Student: What chemical problem does this site on the DUF488 domain-containing protein from Aquisalimonas pose?

Tutor: It is rich in arginine and lysine, with a few small nonpolar residues along an exposed loop. A binder has to bury some of this surface while replacing the water around its polar groups. All the structures and binding effects here are predictions from modelled interfaces, not measurements.

Student: The target sequence is: MQRLVTIGYERATMEAFLQALQVAGIDVLVDVRQAPVSRRAGFSRRQLADALAASGIEYRHEGALGAPKPIRDAVKAGGDYATFFQAYEAHLATRSDRVDGLVSDLADSSVALMCYERDVAICHRGTVAREIGRRTGLEPVHLQP

The starting minibinder is: QNIDPLLLSMTEWAVEQFEERGIKYDVSTVFNFIKDNIQEDEEMDQDFQDLLERAIKYILKNQ

The two are predicted to dock like this:
């Protein structure tokens, strides 16, 4: 049974992160960070892809689905999340073909959408998951490793 | 020469962005792009910035 999950690595060890994906039966991790780099050891693209491959999980980066830095910086400067998600939803609407690709993956693969934030409620990955759910009828499960 | 994997990943990603758009780049523009676009909890301290700049110089020289 194919699954759609979300996962963030904030405050997670690499071990706990990988275990959550394996327990969930994930086939493909889709990195929806705009920049696939992190000061957290192991969570930049090359190291992450290697660790996932060792666990039998495919890595892909979909930077076009990342939240643009200007709208993220506005929230850090004291902006509200409602404005952030309104702007992100407009951005995502111009990326419908990328979302269709993820929908297509779910025909035969279980997919995890990955970004930084532990709390999905403050992350654009939740918006992507909700849109995929709308198109597929799948209910996303939000992992917290 | 061994390059810190983090600094390599940052630099490669930044260079990809410039090359995909056909934009000319140098050490300064790559450094500033990385600084402006990295999603981190903490700002880069000067020691890290110095290491990053040196890694960029080495990587671009050896293209």
């Amino acid at each position: 049974m194919q699954r759609l999950v979300t996962i963030g690595y904030e405050r997670a060890t690499m071990e706990a992160f990988l275990q959550a994906l394996q327990v969930a039966g994930i086939d493909v991790l889709v990195d929806v960070r705009q920049a696939p780099v992190s000061r957290r050891a192991g969570f930049s693209r090359r190291q992450l892809a290697d660790a996932l491959a060792a666990s039998g999980i495919e890595y892909r980066h979909e930077g076009a689905l990342g939240a643009p830095k200007p709208i993220r910086d506005a929230v850090k400067a004291g902006g509200d999340y409602a404005t952030f998600f309104q702007a992100y939803e407009a951005h995502l609407a111009t990326r419908s073909d990328r979302v269709d690709g993820l929908v297509s993956d779910l025909a035969d693969s279980s997919v995890a959408l990955m970004c930084y934030e532990r709390d999905v409620a403050i992350c654009h990955r939740g918006t992507v998951a909700r849109e995929i759910g709308r198109r597929t009828g799948l209910e996303p499960v939000h992992l917290q490793p | 020469q061994n390059i810190d994997p983090l600094l390599l990943s940052m630099t490669e990603w930044a260079v990809e962005q410039f090359e995909e758009r056909g934009i000319k780049y140098d050490v300064s523009t790559v450094f500033n792009f990385i600084k402006d676009n990295i999603q981190e909890d903490e700002e880069m301290d000067q020691d890290f910035q110095d290491l990053l700049e040196r890694a960029i110089k080495y990587i671009l020289k050896n293209q």

How do they meet?

Tutor: The binder's first helix runs along target residues 35 to 47, with Glu12 and Glu16 forming salt bridges to target Arg46 and Arg45. Its second helix and the following loop add further contacts. Each variant changes the best binder so far, the incumbent, and is compared with it.

Student: What does Ser9His do in the first helix?

Tutor: It is predicted to be damaging. Serine only grazes target Val37, Ser44 and Arg46, and with histidine no reliable binding pose emerges. The ring may be too bulky for that space.

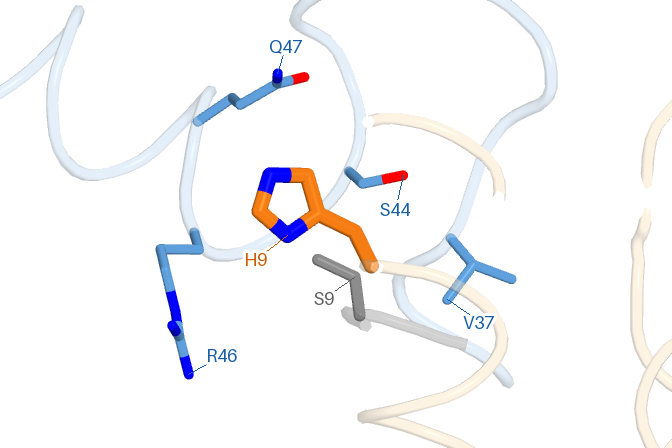
Ser9His beside target Val37, Ser44, Arg46 and Gln47, with the old side chain gray, the new one orange and target residues blue. Dashes in these pictures mark polar contacts in a single prediction; the description keeps to bonds found in a majority of the models.

Student: And Glu12Arg together with Gln39Gly?

Tutor: Predicted affinity decreases, and the binder has no dependable placement. Arginine puts a positive charge where glutamate paired with target Arg46, while glycine may loosen the loop, where Gln39 had no stable contact. Either could be responsible.

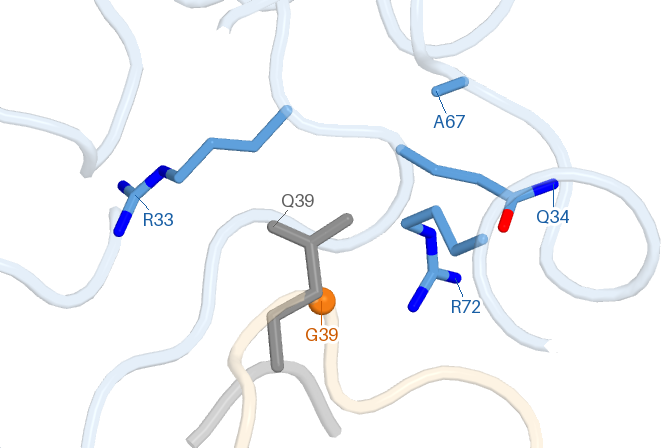
Gln39Gly with target Arg33, Gln34, Ala67 and Arg72.

Student: How about Leu6Thr, early in the first helix?

Tutor: Predicted affinity increases, making this the incumbent. Leucine lay against target Arg39, whereas threonine hydrogen-bonds to target Gln47. Binder Ser9 gains a bond to the target's Arg46 backbone and Met10 settles against target Ser38 and Arg39, although Ile38 leaves target Val37. A smaller, polar residue may let the helix seat better.

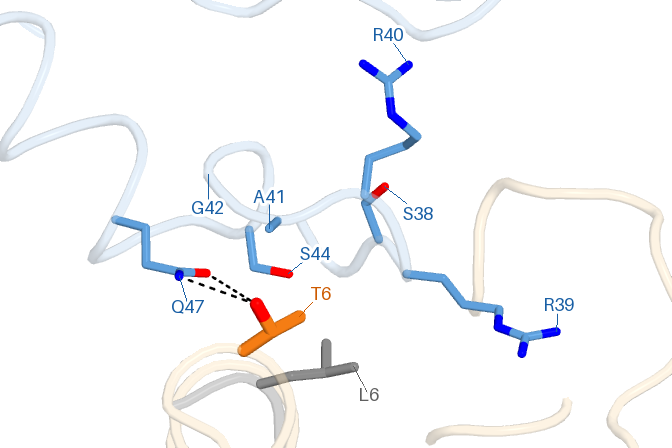
Leu6Thr among target residues including Arg39, Ala41 and Gln47.

Student: What about Ile38Leu, in the loop after the second helix?

Tutor: It is predicted to be tolerated, with no clear gain, so the incumbent stays. Isoleucine rests on target Arg39, and leucine covers both that residue and target Ser38. Nearby loop contacts rearrange, apparently with little net effect.

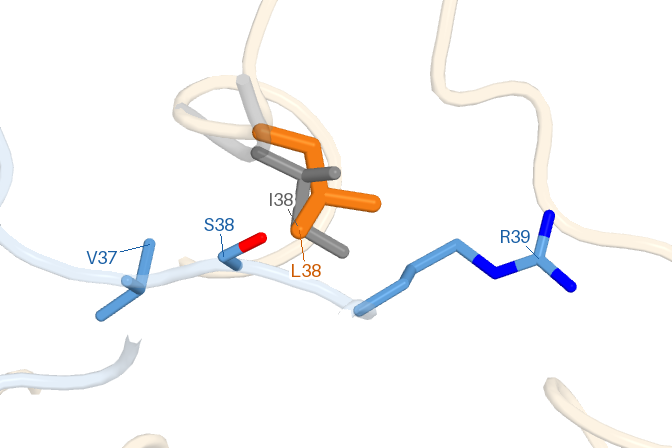
Ile38Leu beside target Val37, Ser38 and Arg39.

Student: Suppose Thr6Gln is combined with Glu40Tyr.

Tutor: The pair is predicted to be damaging. Thr6 bonded to target Gln47, and Glu40 bonded to target Ser38 and the Arg39 backbone while touching Tyr116. The variant has no convincing pose. Both replacements are larger and one removes a negative charge, but their effects cannot be separated.

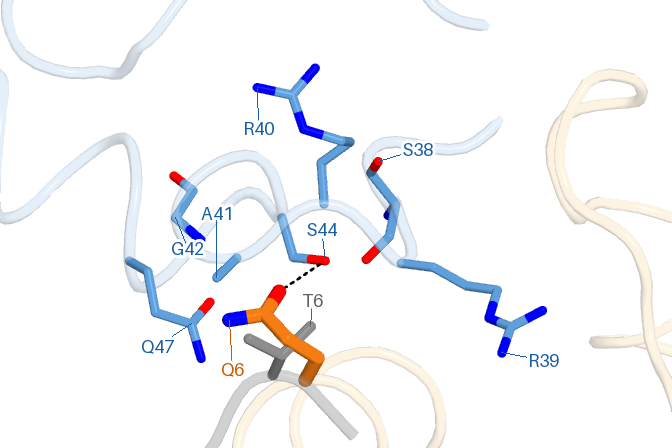
Thr6Gln near target residues including Arg39, Ser44 and Gln47.

Student: What happens with Ile38Ser?

Tutor: Predicted affinity is essentially unchanged, and isoleucine stays. The serine still touches target Arg39 and adds a hydrogen bond to it. The pose shifts, losing the bond from Thr6 to target Gln47 but pairing binder Asp47 with target Arg72. Position 38 seems not to require a hydrophobic side chain.

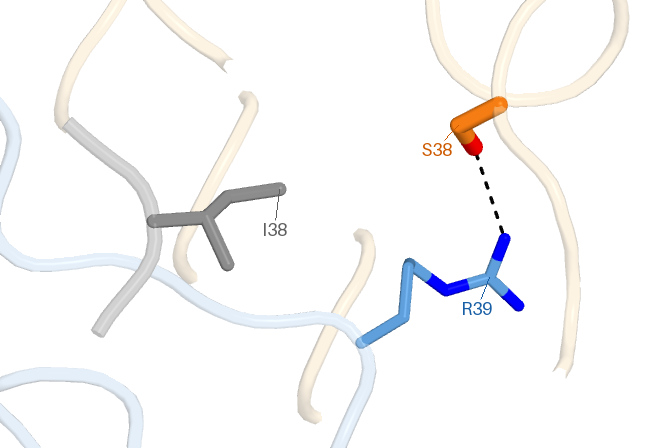
Ile38Ser beside target Arg39, with the old binder overlaid on the new pose.

Student: And Phe48Arg, in the third helix?

Tutor: Predicted affinity decreases. Phenylalanine lies against target Arg39, where an aromatic ring can favorably meet a cation. The new arginine reaches target Ala35 and Val37 but brings its positive charge near Arg39. Repulsion may explain why the pose moves and Thr6 and Ser9 lose their original hydrogen bonds.

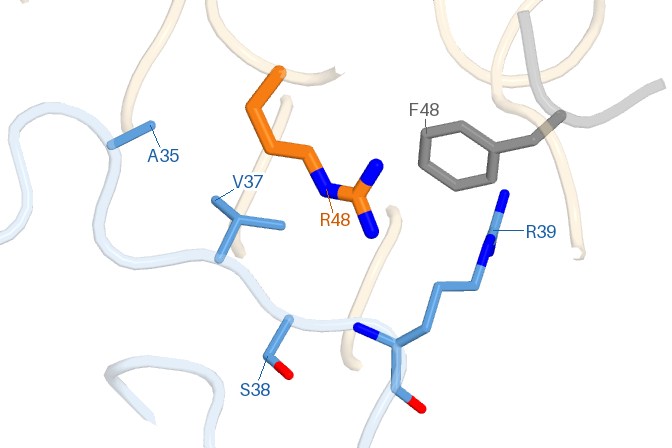
Phe48Arg with target Ala35, Val37, Ser38 and Arg39, the old binder overlaid on the new pose.

Student: What does Glu16Lys do in the first helix?

Tutor: This change is predicted to be severely damaging. Glutamate formed a salt bridge with target Arg45, and with lysine no credible pose is found. Turning attraction into repulsion is the likely cause.

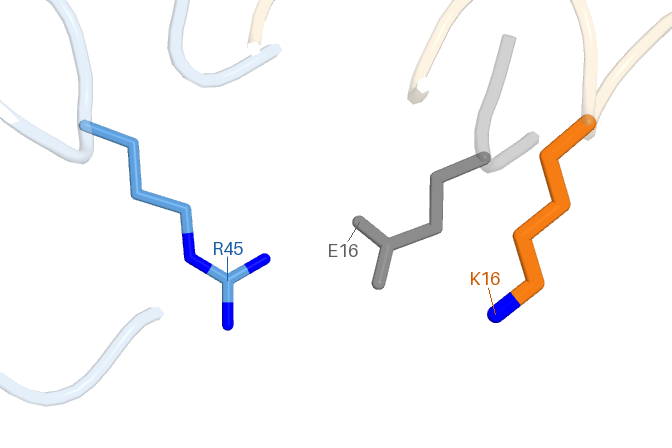
Glu16Lys beside target Arg45.

Student: How does Glu40Asp fare in the loop?

Tutor: It is predicted to be tolerated, without displacing the incumbent. Like glutamate, aspartate bonds to target Ser38 and touches Tyr116. It gives up the contacts with target Arg39 but bonds to target Tyr9, so the shorter acid seems to make an even trade.

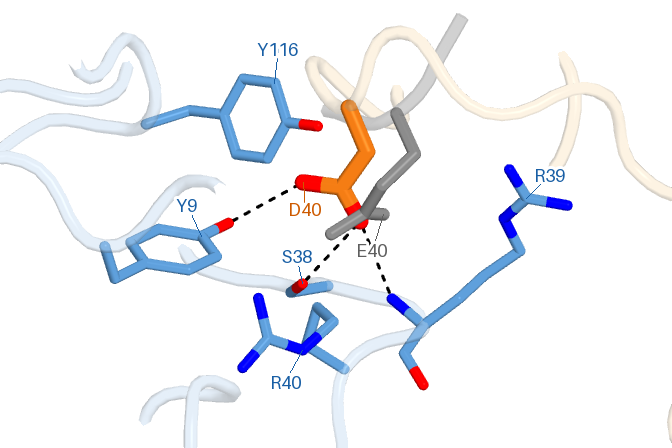
Glu40Asp with target Tyr9, Ser38, Arg39, Arg40 and Tyr116.

Student: And its neighbor, with Gln39Phe?

Tutor: Predicted affinity decreases. In the incumbent, glutamine touches target Arg33 and Tyr116, and its backbone bonds to that of target Val37. Phenylalanine lies on target Arg39 instead, and in the shifted pose Met10 and Trp13 lose some of their packing. Accommodating the ring may disturb the first helix.

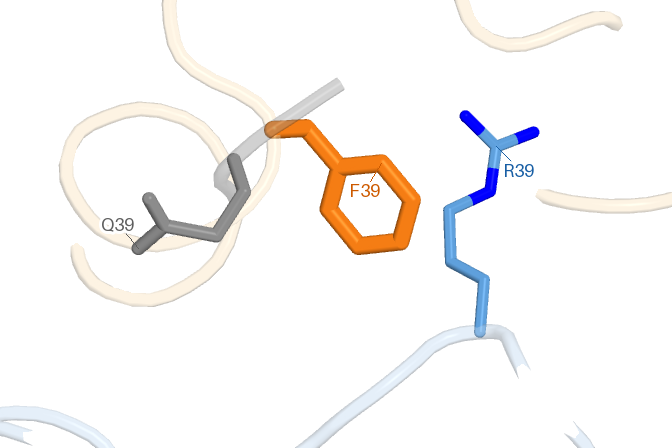
Gln39Phe beside target Arg39, with the old binder overlaid on the new pose.

Student: What about Ser9Asp?

Tutor: Predicted affinity increases greatly, and this variant becomes the incumbent. Serine bonded to the backbone of target Arg46. Aspartate bonds to the backbone of both Arg46 and Gln47 and nestles against Ser44 and Arg46. A target helix begins here, so the carboxylate probably caps its exposed NH groups. That would suit a compact acid better than neutral serine or bulky histidine.

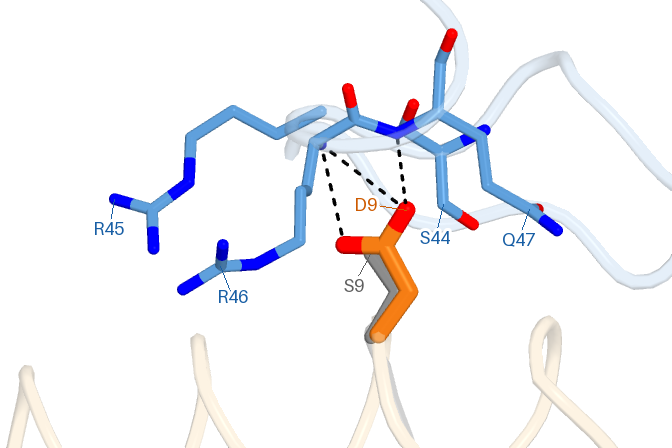
Ser9Asp with target Ser44, Arg45, Arg46 and Gln47.

Student: Take Trp13Tyr with Asp36Glu, in the first and second helices.

Tutor: Together they are predicted to be damaging. Tryptophan covered target Ala35, Pro36, Val37 and Arg45, while tyrosine retains only Ala35 and Pro36. Asp36 touched target Lys69, but glutamate finds no lasting partner. The pose also shifts, and neither change can be singled out.

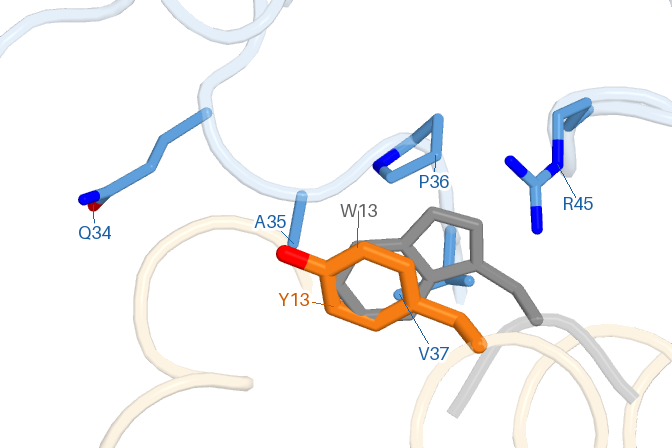
Trp13Tyr with target Gln34, Ala35, Pro36, Val37 and Arg45.

Student: And Glu12Tyr with Asp36Tyr?

Tutor: Predicted affinity decreases. Tyr12 only brushes target Arg46, with which glutamate formed a salt bridge. Tyr36 keeps the contact with target Lys69 and bonds to it through the binder's backbone. Losing two acids opposite a basic surface may be the cost, though added bulk could also matter.

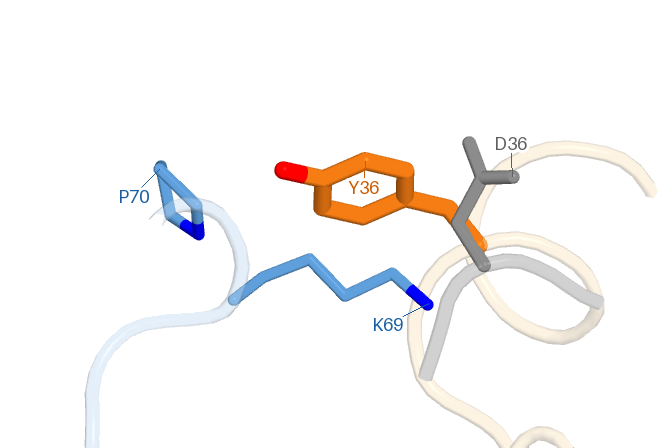
Asp36Tyr beside target Lys69 and Pro70.

Student: What does Met10Glu do in the first helix?

Tutor: It is predicted to be damaging. Methionine spans target Val37, Ser38 and Arg39. Glutamate still touches Val37 and forms a salt bridge with Arg39, but the pose shifts and Asp9 loses its bond to the target's Arg46 backbone. New ion pairs apparently fail to repay the lost packing and backbone bonding.

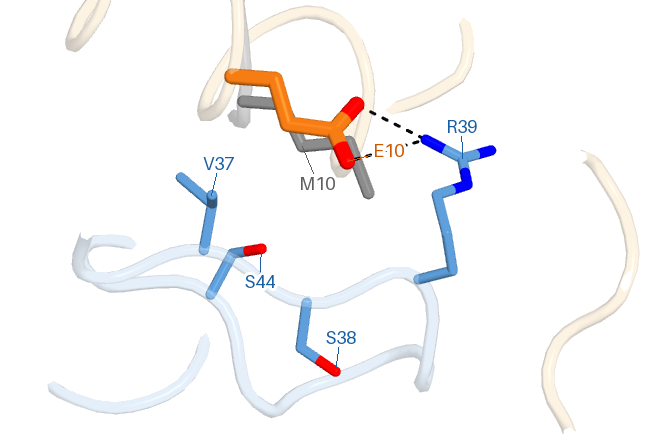
Met10Glu with target Val37, Ser38, Arg39 and Ser44.

Student: How about Glu12Ser?

Tutor: It is predicted to be tolerated, and the incumbent stands. The salt bridge with target Arg46 disappears, and serine scarcely reaches Arg45 or Arg46. That bridge therefore seems dispensable. The earlier losses involving position 12 may reflect bulk, positive charge or the accompanying changes.

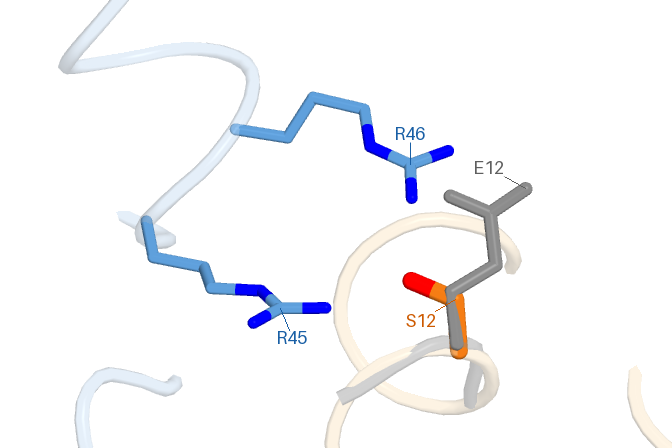
Glu12Ser beside target Arg45 and Arg46.

Student: And Glu43Met, in the loop?

Tutor: Predicted affinity decreases. Both residues bond to target Arg39 through their own backbone, so the direct contact does not explain it. Binder Glu40 loses its bond to the Arg39 backbone and Asp41 leaves target Lys76, hinting at an indirect effect on the loop.

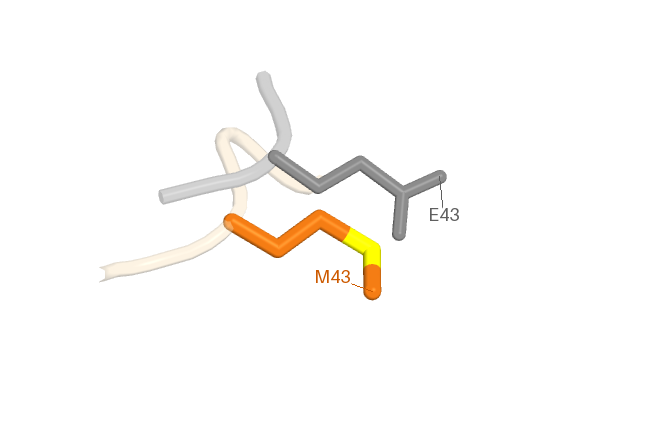
Glu43Met, with no target residue close enough to be drawn.

Student: What of Glu16Pro combined with Phe48Val?

Tutor: The predicted decrease in affinity is large. Glu16 paired with target Arg45 and Phe48 lay against target Arg39, and neither replacement holds a consistent contact. Proline can also disrupt a helix. The share of each change is unknown.

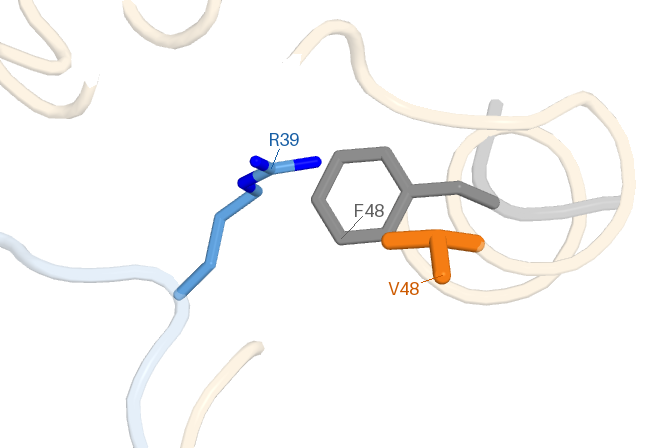
Phe48Val beside target Arg39.

Student: And Trp13Gln with Gln39Pro?

Tutor: The pair is predicted to be advantageous and becomes the incumbent. Gln13 keeps tryptophan's contacts with target Val37 and Arg45 but releases Ala35 and Pro36. Pro39 rests on target Tyr116, where glutamine had touched target Arg33 and bonded to the Ala35 backbone. The second helix gains too: Phe33 meets target Ala35, while Asn37 and the backbone of Asp36 bond to target Arg72. A smaller residue 13 may make room, or proline may stiffen the loop, but neither is tested alone.

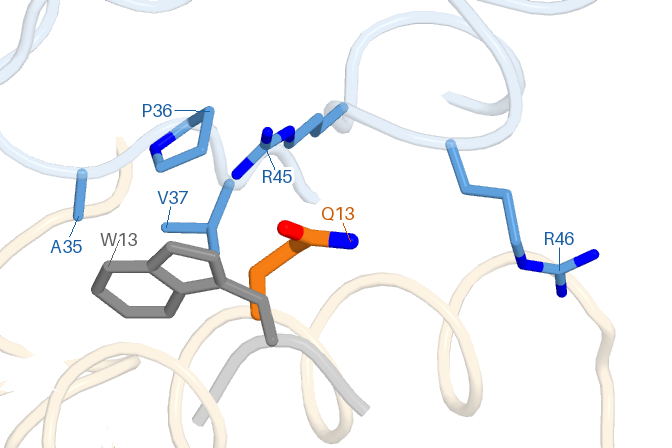
Trp13Gln with target Ala35, Pro36, Val37, Arg45 and Arg46.

Student: What does Glu40Asp do in this background?

Tutor: Predicted affinity holds about level, so glutamate stays. Position 40 now faces target Lys76, and either acid touches it and forms a salt bridge. Side-chain length seems to matter little.

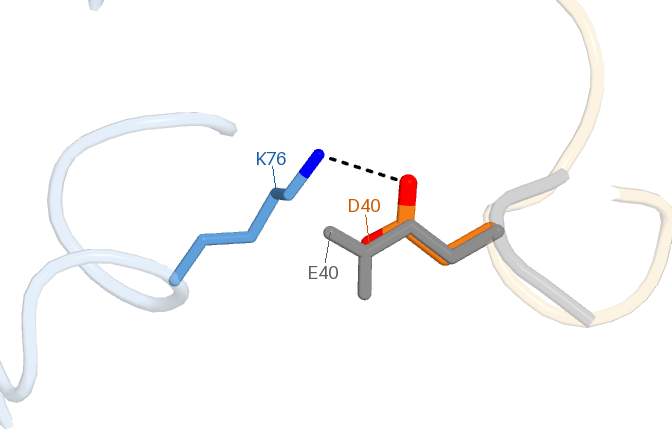
Glu40Asp beside target Lys76.

Student: Which design is best overall?

Tutor: The one carrying Leu6Thr, Ser9Asp, Trp13Gln and Gln39Pro. Its interface is confidently modelled, and its predicted affinity is far above that of the start.

Its sequence is: QNIDPTLLDMTEQAVEQFEERGIKYDVSTVFNFIKDNIPEDEEMDQDFQDLLERAIKYILKNQ

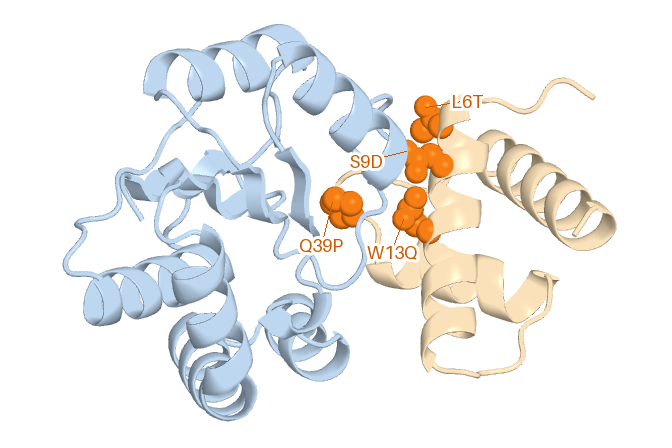
The final complex, with the target pale blue, the binder pale orange and side chains that differ from the start as orange spheres.

Student: So what does this target want from a binder?

Tutor: The predictions favor a first helix anchored by aspartate at 9, against the backbone of target Arg46 and Gln47, and glutamate at 16, opposite target Arg45. They favor small, polar threonine at 6, with methionine at 10 and phenylalanine at 48 packing on target Arg39. Gln13 and Pro39 are favored as a pair. The binder's loop is best left acidic: in the final model Glu40 pairs with target Lys76, Asp45 pairs with target Arg39, and Glu42 bonds to target Tyr9 and Ser38. There is some freedom, since 12 accepts serine, 38 accepts leucine or serine, and 40 accepts either acid.

The predictions argue against positive charge at 16 or 48, histidine at 9, phenylalanine at 39 and methionine at 43. They also discourage trading the packing at 10 for a salt bridge, because even on this basic surface an acid appears to help only where it fits.